# Changes to a minibinder for a DUF4145 domain-containing protein

The target is a DUF4145 domain-containing protein.

Target sequence: MLVKAKYSDWGNAYVNVSVTDICPNCGRGIEPIVKDTSFYKDDSSHILFLTLFCNACKHAWVDSFDYDSDYASAWPKHWHQYREIPTDLPKELQSLSAQGTRTYIQAIQAEIDGYDTLVGIGLRKALEFFLKDFLILTNPDNKEDIQEKQLGKVITNYIQEPSLLSLARATTWLGNDETHYVRKHTDQDLQDLKKFLKATIRFLEYQLTIIDAHEFVNRPKKS

Starting binder: MSFLKGMSDEEKRELLSEMIDGQKSTLDNIDEIKKSDSPDKEEMLENLEEILEVIAEVIRSILSA

All structures and binding outcomes here come from a structure prediction model, and none was measured in an experiment.

## The patch around target Trp173

The starting binder serves as the template, the best design so far, against which each variant is compared. The first variant has methionine in place of Phe3, a change predicted to be harmful. From the binder's first helix, Phe3 lies against target Trp173, Leu174 and Phe196. Methionine keeps only Leu174, and binder Ile51 also loses touch with target Ala199. A broad, rigid ring probably spans these hydrophobic residues better than a thin, flexible chain.

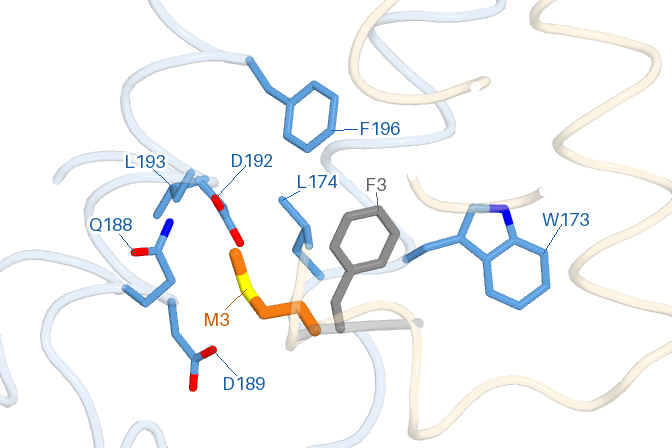
Methionine in place of Phe3 near target Trp173, Leu174 and Phe196, with the old side chain gray, the new one orange and the target's residues blue. Dashes in these pictures mark polar contacts in a single prediction; the text follows the consensus of the predictions, so the two can differ.

With leucine in place of Glu11, in the second helix, the variant is inferior by the score. Glutamate rests against target Trp173, whereas leucine only grazes it. Although leucine is more hydrophobic, its branched shape may meet the ring less well from this position. Glu11 stays.

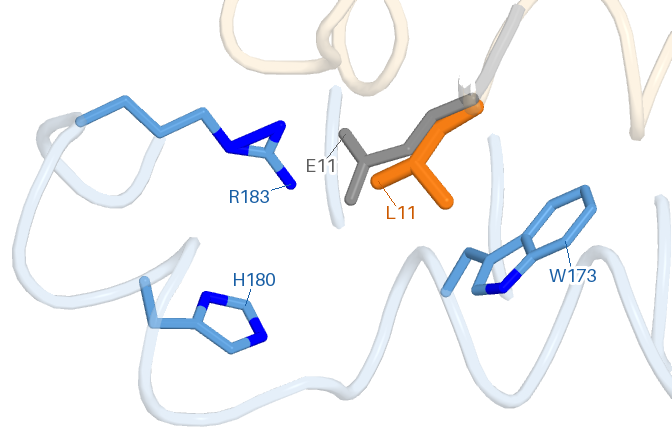
Leucine in place of Glu11, with target Trp173, His180 and Arg183.

## The binder's second and third helices

Tryptophan in place of Glu11, tyrosine in place of Ile51 and tryptophan in place of Val58 are together predicted to be very harmful. In the template, Glu11 meets target Trp173. In the third helix, Ile51 sits among target Ala199, Arg202 and Phe203, and Val58 touches target Phe196. The model cannot place this variant reliably, so its new contacts are unknown. Three large rings may crowd the interface, but none can be blamed individually.

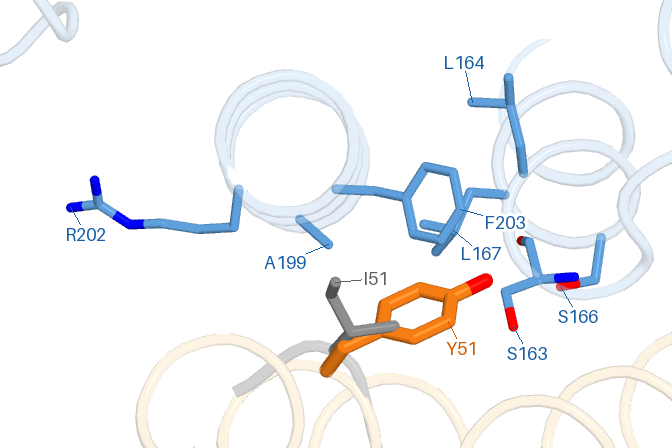
Tyrosine in place of Ile51, laid onto the template's pose, with target Leu167, Ala199, Arg202 and Phe203.

Glutamate in place of Gly22 is far inferior by the score. The backbone of this second-helix glycine forms a hydrogen bond with target Ser163, and with glutamate there the binder's position becomes uncertain. Glycine lets a helix approach its partner very closely, so a long, charged side chain may simply have no room. This time the loss belongs to a single change.

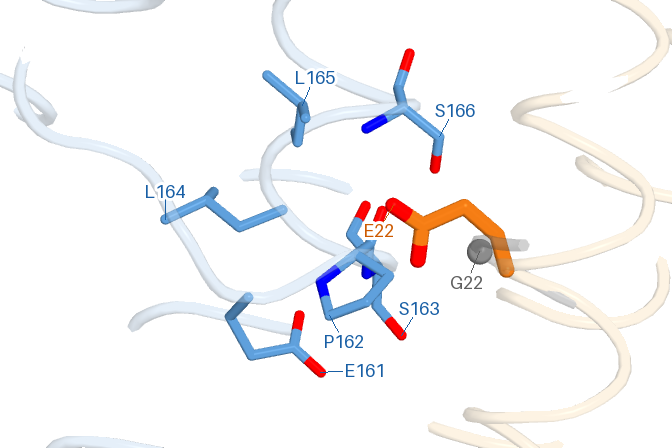
Glutamate in place of Gly22, laid onto the template's pose, with target Glu161, Pro162, Ser163 and Ser166.

The next variant combines leucine in place of Ser25, aspartate in place of Pro39 and alanine in place of Asn47, and the predicted harm is large. In the template, Ser25 forms a hydrogen bond with target Glu161 and touches Pro162. Asn47 lies along target Arg202 and bonds to Glu205, while Pro39, in a binder loop, has no lasting contact with the target. No dependable arrangement emerges for the variant. Leucine and alanine cannot make those side-chain hydrogen bonds, and removing proline may loosen the loop, but these possibilities cannot be separated.

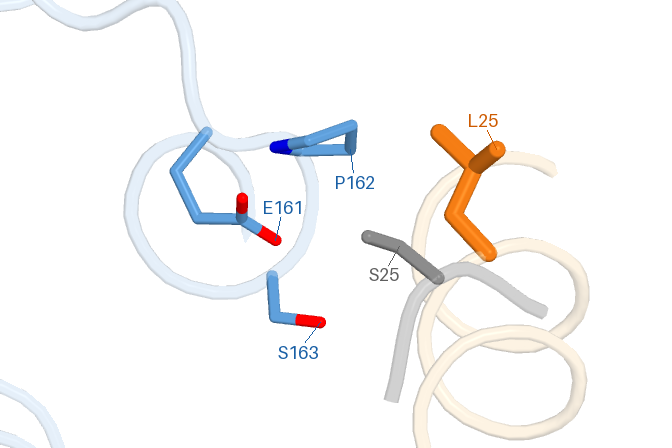
Leucine in place of Ser25, with target Glu161, Pro162 and Ser163.

Tryptophan in place of Met7, isoleucine in place of Asn29 and glutamate in place of Asn47 give a variant that is much inferior by the score. Met7, in the loop after the first helix, normally touches target Trp173, and Asn29 touches target Tyr206. Again the model settles on no trustworthy complex. Added bulk could be responsible, as could a new negative charge near target Glu205. The starting binder remains the template.

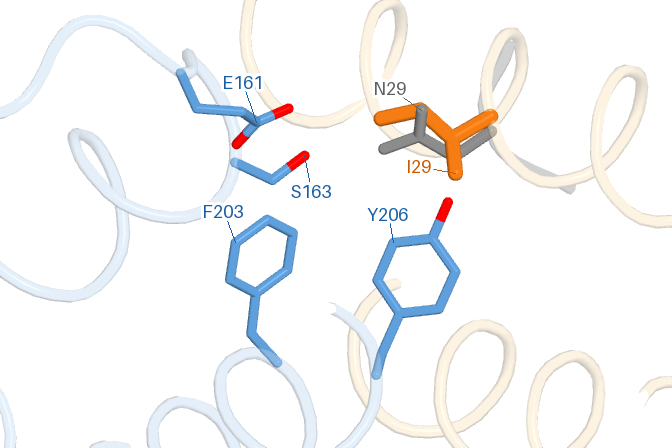
Isoleucine in place of Asn29, laid onto the template's pose, with target Glu161, Ser163, Phe203 and Tyr206.

## Beside target Arg202

Glutamine in place of Glu50, in the third helix, is predicted to be harmful. Glutamate lies against target Arg202 and forms salt bridges with both it and Lys198. Glutamine has a similar size but no charge, makes neither bridge and only brushes Arg202. The cause could be the missing charge, the looser fit against the arginine, or both.

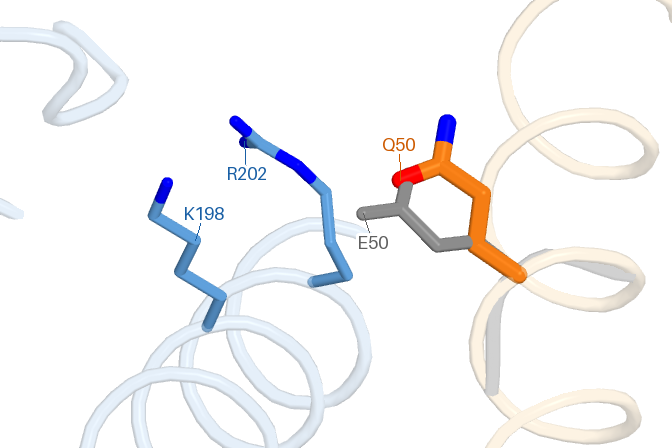
Glutamine in place of Glu50, with target Lys198 and Arg202.

Valine in place of Ile51 is far superior by the score. Valine is one carbon smaller, yet it reaches the same target residues: Ala199, Arg202 and Phe203. The new contact appears one helical turn away, where binder Leu48 now meets target Phe203. Isoleucine may have been slightly too large, so that trimming it lets the helix settle against the target. This variant becomes the template.

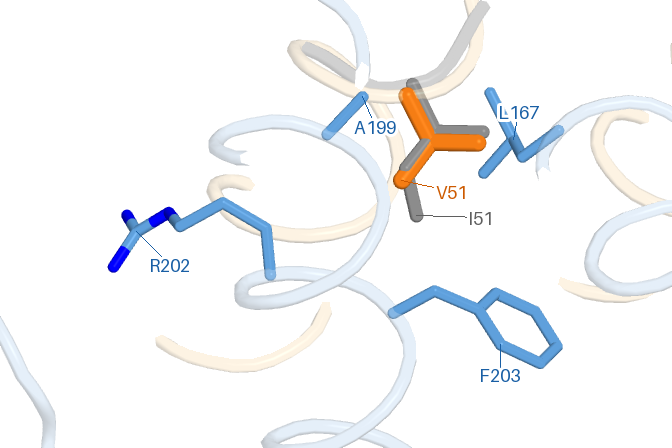
Valine in place of Ile51, with target Leu167, Ala199, Arg202 and Phe203.

## Target Arg183, Lys198 and Arg202

Aspartate in place of Gly6 is predicted to be harmless, though it brings no gain. Gly6, in the first helix, has no consistent partner on the target. Aspartate has a charge that suits target Arg183 but makes only glancing contact with it. Elsewhere, binder Glu43 comes near the like charge of target Glu92. The template is unchanged.

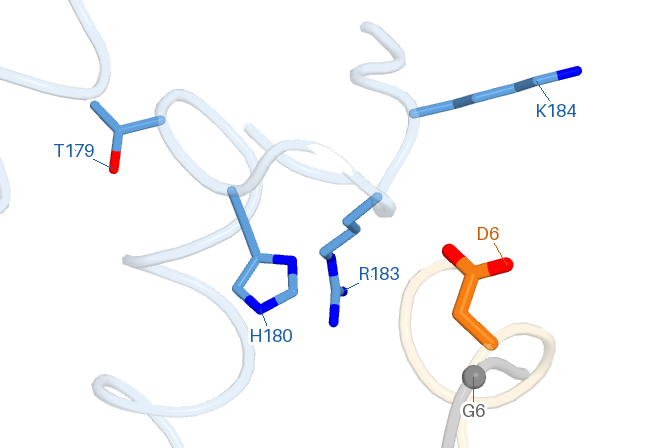
Aspartate in place of Gly6, with target Thr179, His180, Arg183 and Lys184.

Tyrosine in place of Gly6 also comes out about level with the template. Its ring does lie against target Arg183, a common pairing for aromatic side chains, but the added contact earns nothing. The position appears to have space for very different residues while contributing little. Glycine is kept.

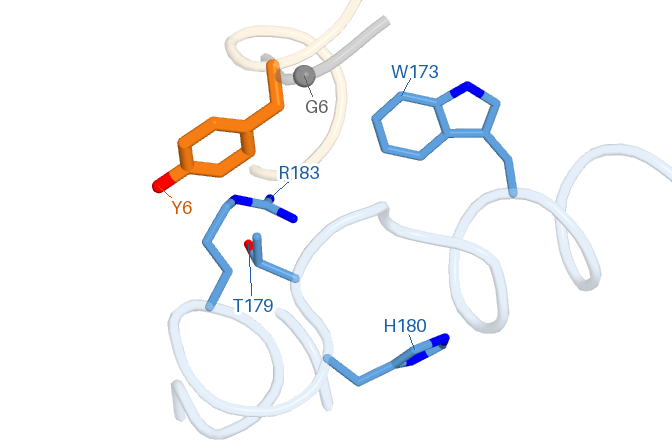
Tyrosine in place of Gly6, with target Trp173, His180 and Arg183.

Serine in place of Glu50 is predicted to be harmless and is not adopted. Serine gives up the salt bridges to target Lys198 and Arg202 but stays in contact with Arg202. Charge alone is therefore an incomplete explanation for the glutamine result. Keeping contact with the arginine may matter more, although serine is tested alongside Val51 and glutamine was tested alongside Ile51, so the comparison is imperfect.

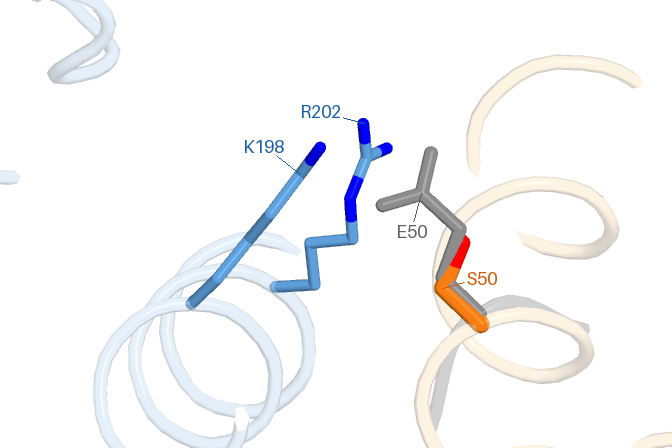
Serine in place of Glu50, with target Lys198 and Arg202.

## The surface from target Leu165 to Arg169

Tyrosine in place of Glu18, in the second helix, is predicted to be helpful. Glutamate touches target Arg169 and forms a salt bridge with it. Tyrosine loses the bridge but keeps the contact, and extends across target Leu165 and Ser166 as well. Covering this wider surface with a ring seems to be worth more than the charge pair. Tyr18 joins Val51 in the template.

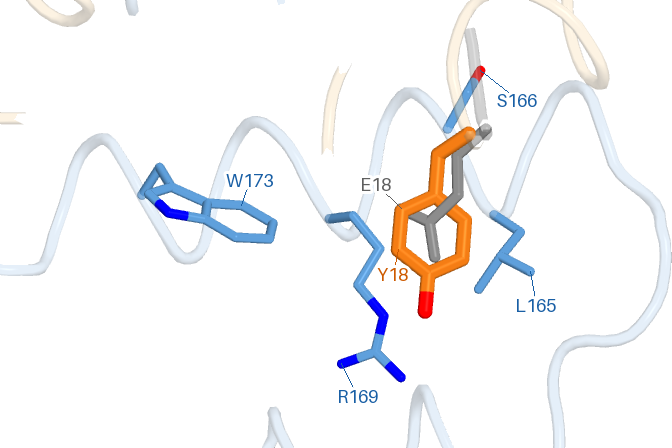
Tyrosine in place of Glu18, with target Leu165, Ser166, Arg169 and Trp173.

Putting arginine in place of Tyr18 makes the design inferior by the score. Of the tyrosine's three target partners, arginine rests only against Ser166, and it brings a positive charge close to Arg169. Reduced coverage and repulsion probably both contribute. The template keeps its tyrosine.

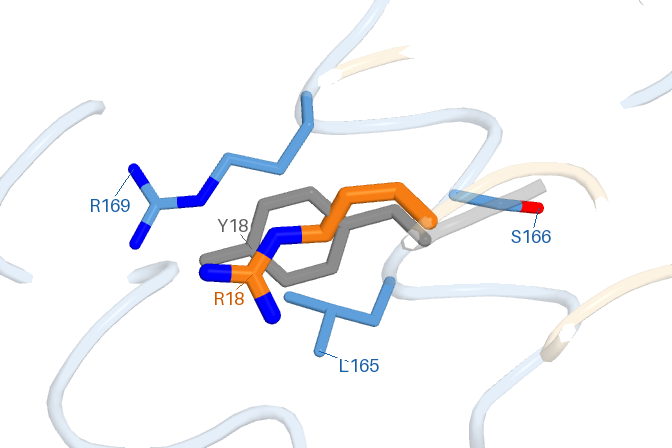
Arginine in place of Tyr18, with target Leu165, Ser166 and Arg169.

## The binder's amino terminus and third helix

Lysine in place of Ser2 is predicted to be harmless. At the start of the first helix, serine touches target Gln188 and makes hydrogen bonds with Asp189 and Asp192. Lysine retains only the Gln188 contact and a backbone hydrogen bond to Asp192, and forms no salt bridge with either aspartate. The serine's side-chain bonds appear dispensable, but with no gain the template stays as it is.

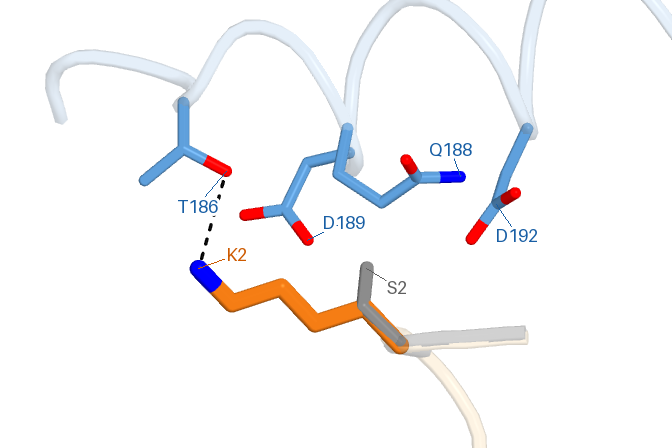
Lysine in place of Ser2, with target Gln188, Asp189 and Asp192.

A variant with isoleucine in place of Asp21, aspartate in place of Asn47 and isoleucine in place of Val54 is inferior by the score. Ile21, in the second helix, sits against target Pro162, which aspartate only skimmed. Ile54 adds target Lys195 to the valine's partners, Phe196 and Ala199. Asn47 in this template touches only target Arg202; aspartate adds a salt bridge there but also presses against the negatively charged Glu205. That repulsion could outweigh the extra contacts, though no change is tested alone. All three are dropped.

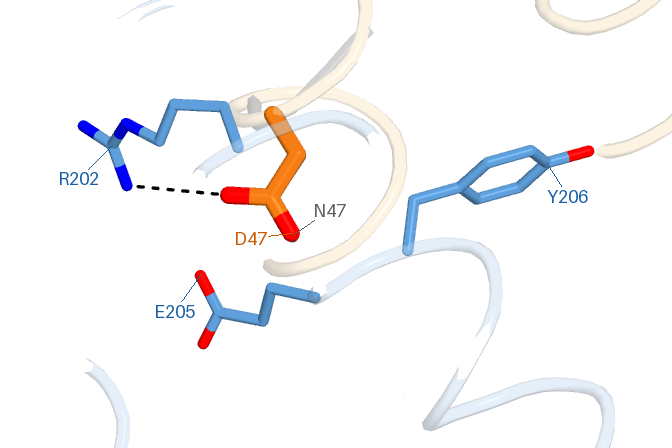
Aspartate in place of Asn47, with target Arg202, Glu205 and Tyr206.

Alanine in place of Met7 makes little difference to the score. Even this short side chain touches target Trp173, which suggests that methionine's length is unnecessary. Elsewhere, binder Leu15 gains contact with target Arg169, and binder Glu46 and Asn47 gain a salt bridge and a hydrogen bond, respectively, with target Arg202. Binder Ser2 loses a hydrogen bond to target Asp192. The template retains methionine.

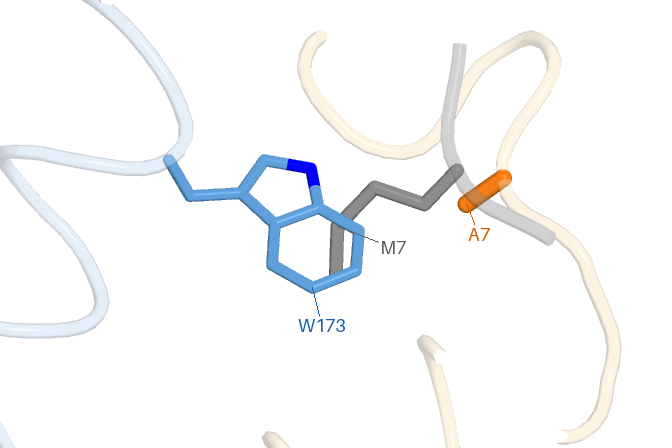
Alanine in place of Met7, with target Trp173.

Proline in place of Ser2, aspartate in place of Gly6 and isoleucine in place of Val58 are together predicted to be helpful. Proline gives up the hydrogen bonds to target Asp189 and Asp192 and lies against His185 and Gln188. Asp6 now forms a salt bridge with target Arg183, and Ile58 keeps the valine's contact with target Phe196. Binder Leu15 trades target Trp173 for Arg169, and binder Val54 reaches target Lys195. Binder Phe3 loses contact with target Asp192, and binder Glu50 loses its bridge to target Lys198.

Proline often suits the start of a helix, and here it may help position Asp6, which gave no benefit alone. Still, no single change can claim the gain. All three enter the template.

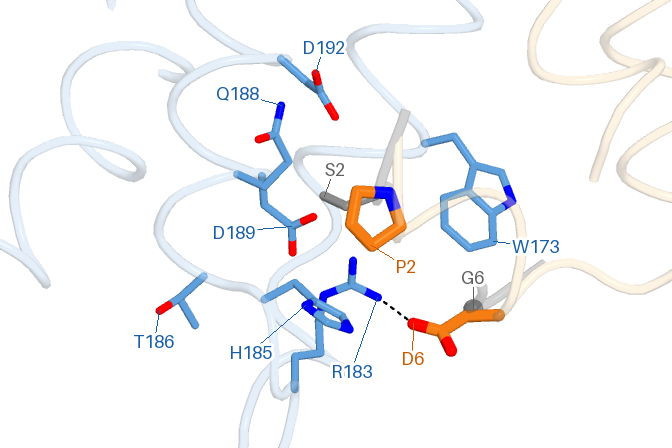
Proline in place of Ser2 and aspartate in place of Gly6, with target Arg183, His185, Gln188, Asp189 and Asp192.

## The interface as a whole

This last template is the best design, carrying Pro2, Asp6, Tyr18, Val51 and Ile58. It is far superior to the starting binder by the score, and the model is confident in its interface.

Final binder: MPFLKDMSDEEKRELLSYMIDGQKSTLDNIDEIKKSDSPDKEEMLENLEEVLEVIAEIIRSILSA

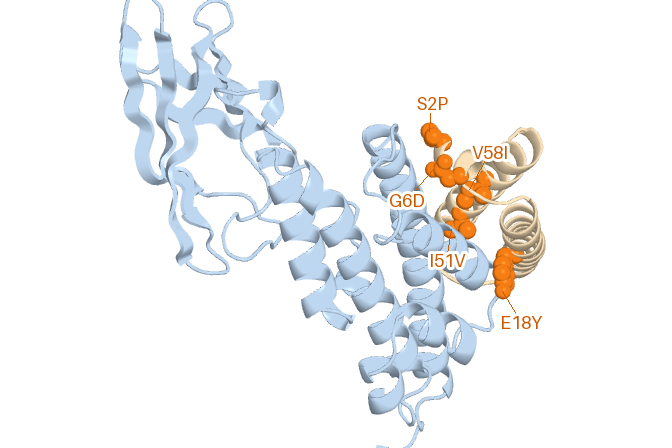
The final complex, with the target pale blue, the binder pale orange and the side chains that differ from the start shown as orange spheres.

The predictions favor a close hydrophobic fit along the target's helices. Binder position 3 suits an aromatic ring spanning target Trp173, Leu174 and Phe196, and position 18 suits one across target Leu165, Ser166 and Arg169. Position 51 favors a small, branched hydrophobic side chain against target Ala199, Arg202 and Phe203, with valine giving the largest predicted gain. Glycine is favored over glutamate at position 22, where the backbone meets target Ser163, and glutamate over leucine at position 11, beside target Trp173.

Binder positions 2, 6 and 7 tolerate more variety, and Pro2, Asp6 and Ile58 are supported as a set. Position 50 accepts glutamate or serine, both of which stay against target Arg202. The predictions argue against glutamine there, a long charged side chain at position 22, and a positive charge facing target Arg169. Less certainly, they discourage adding several large rings at once or placing a negative charge beside target Glu205.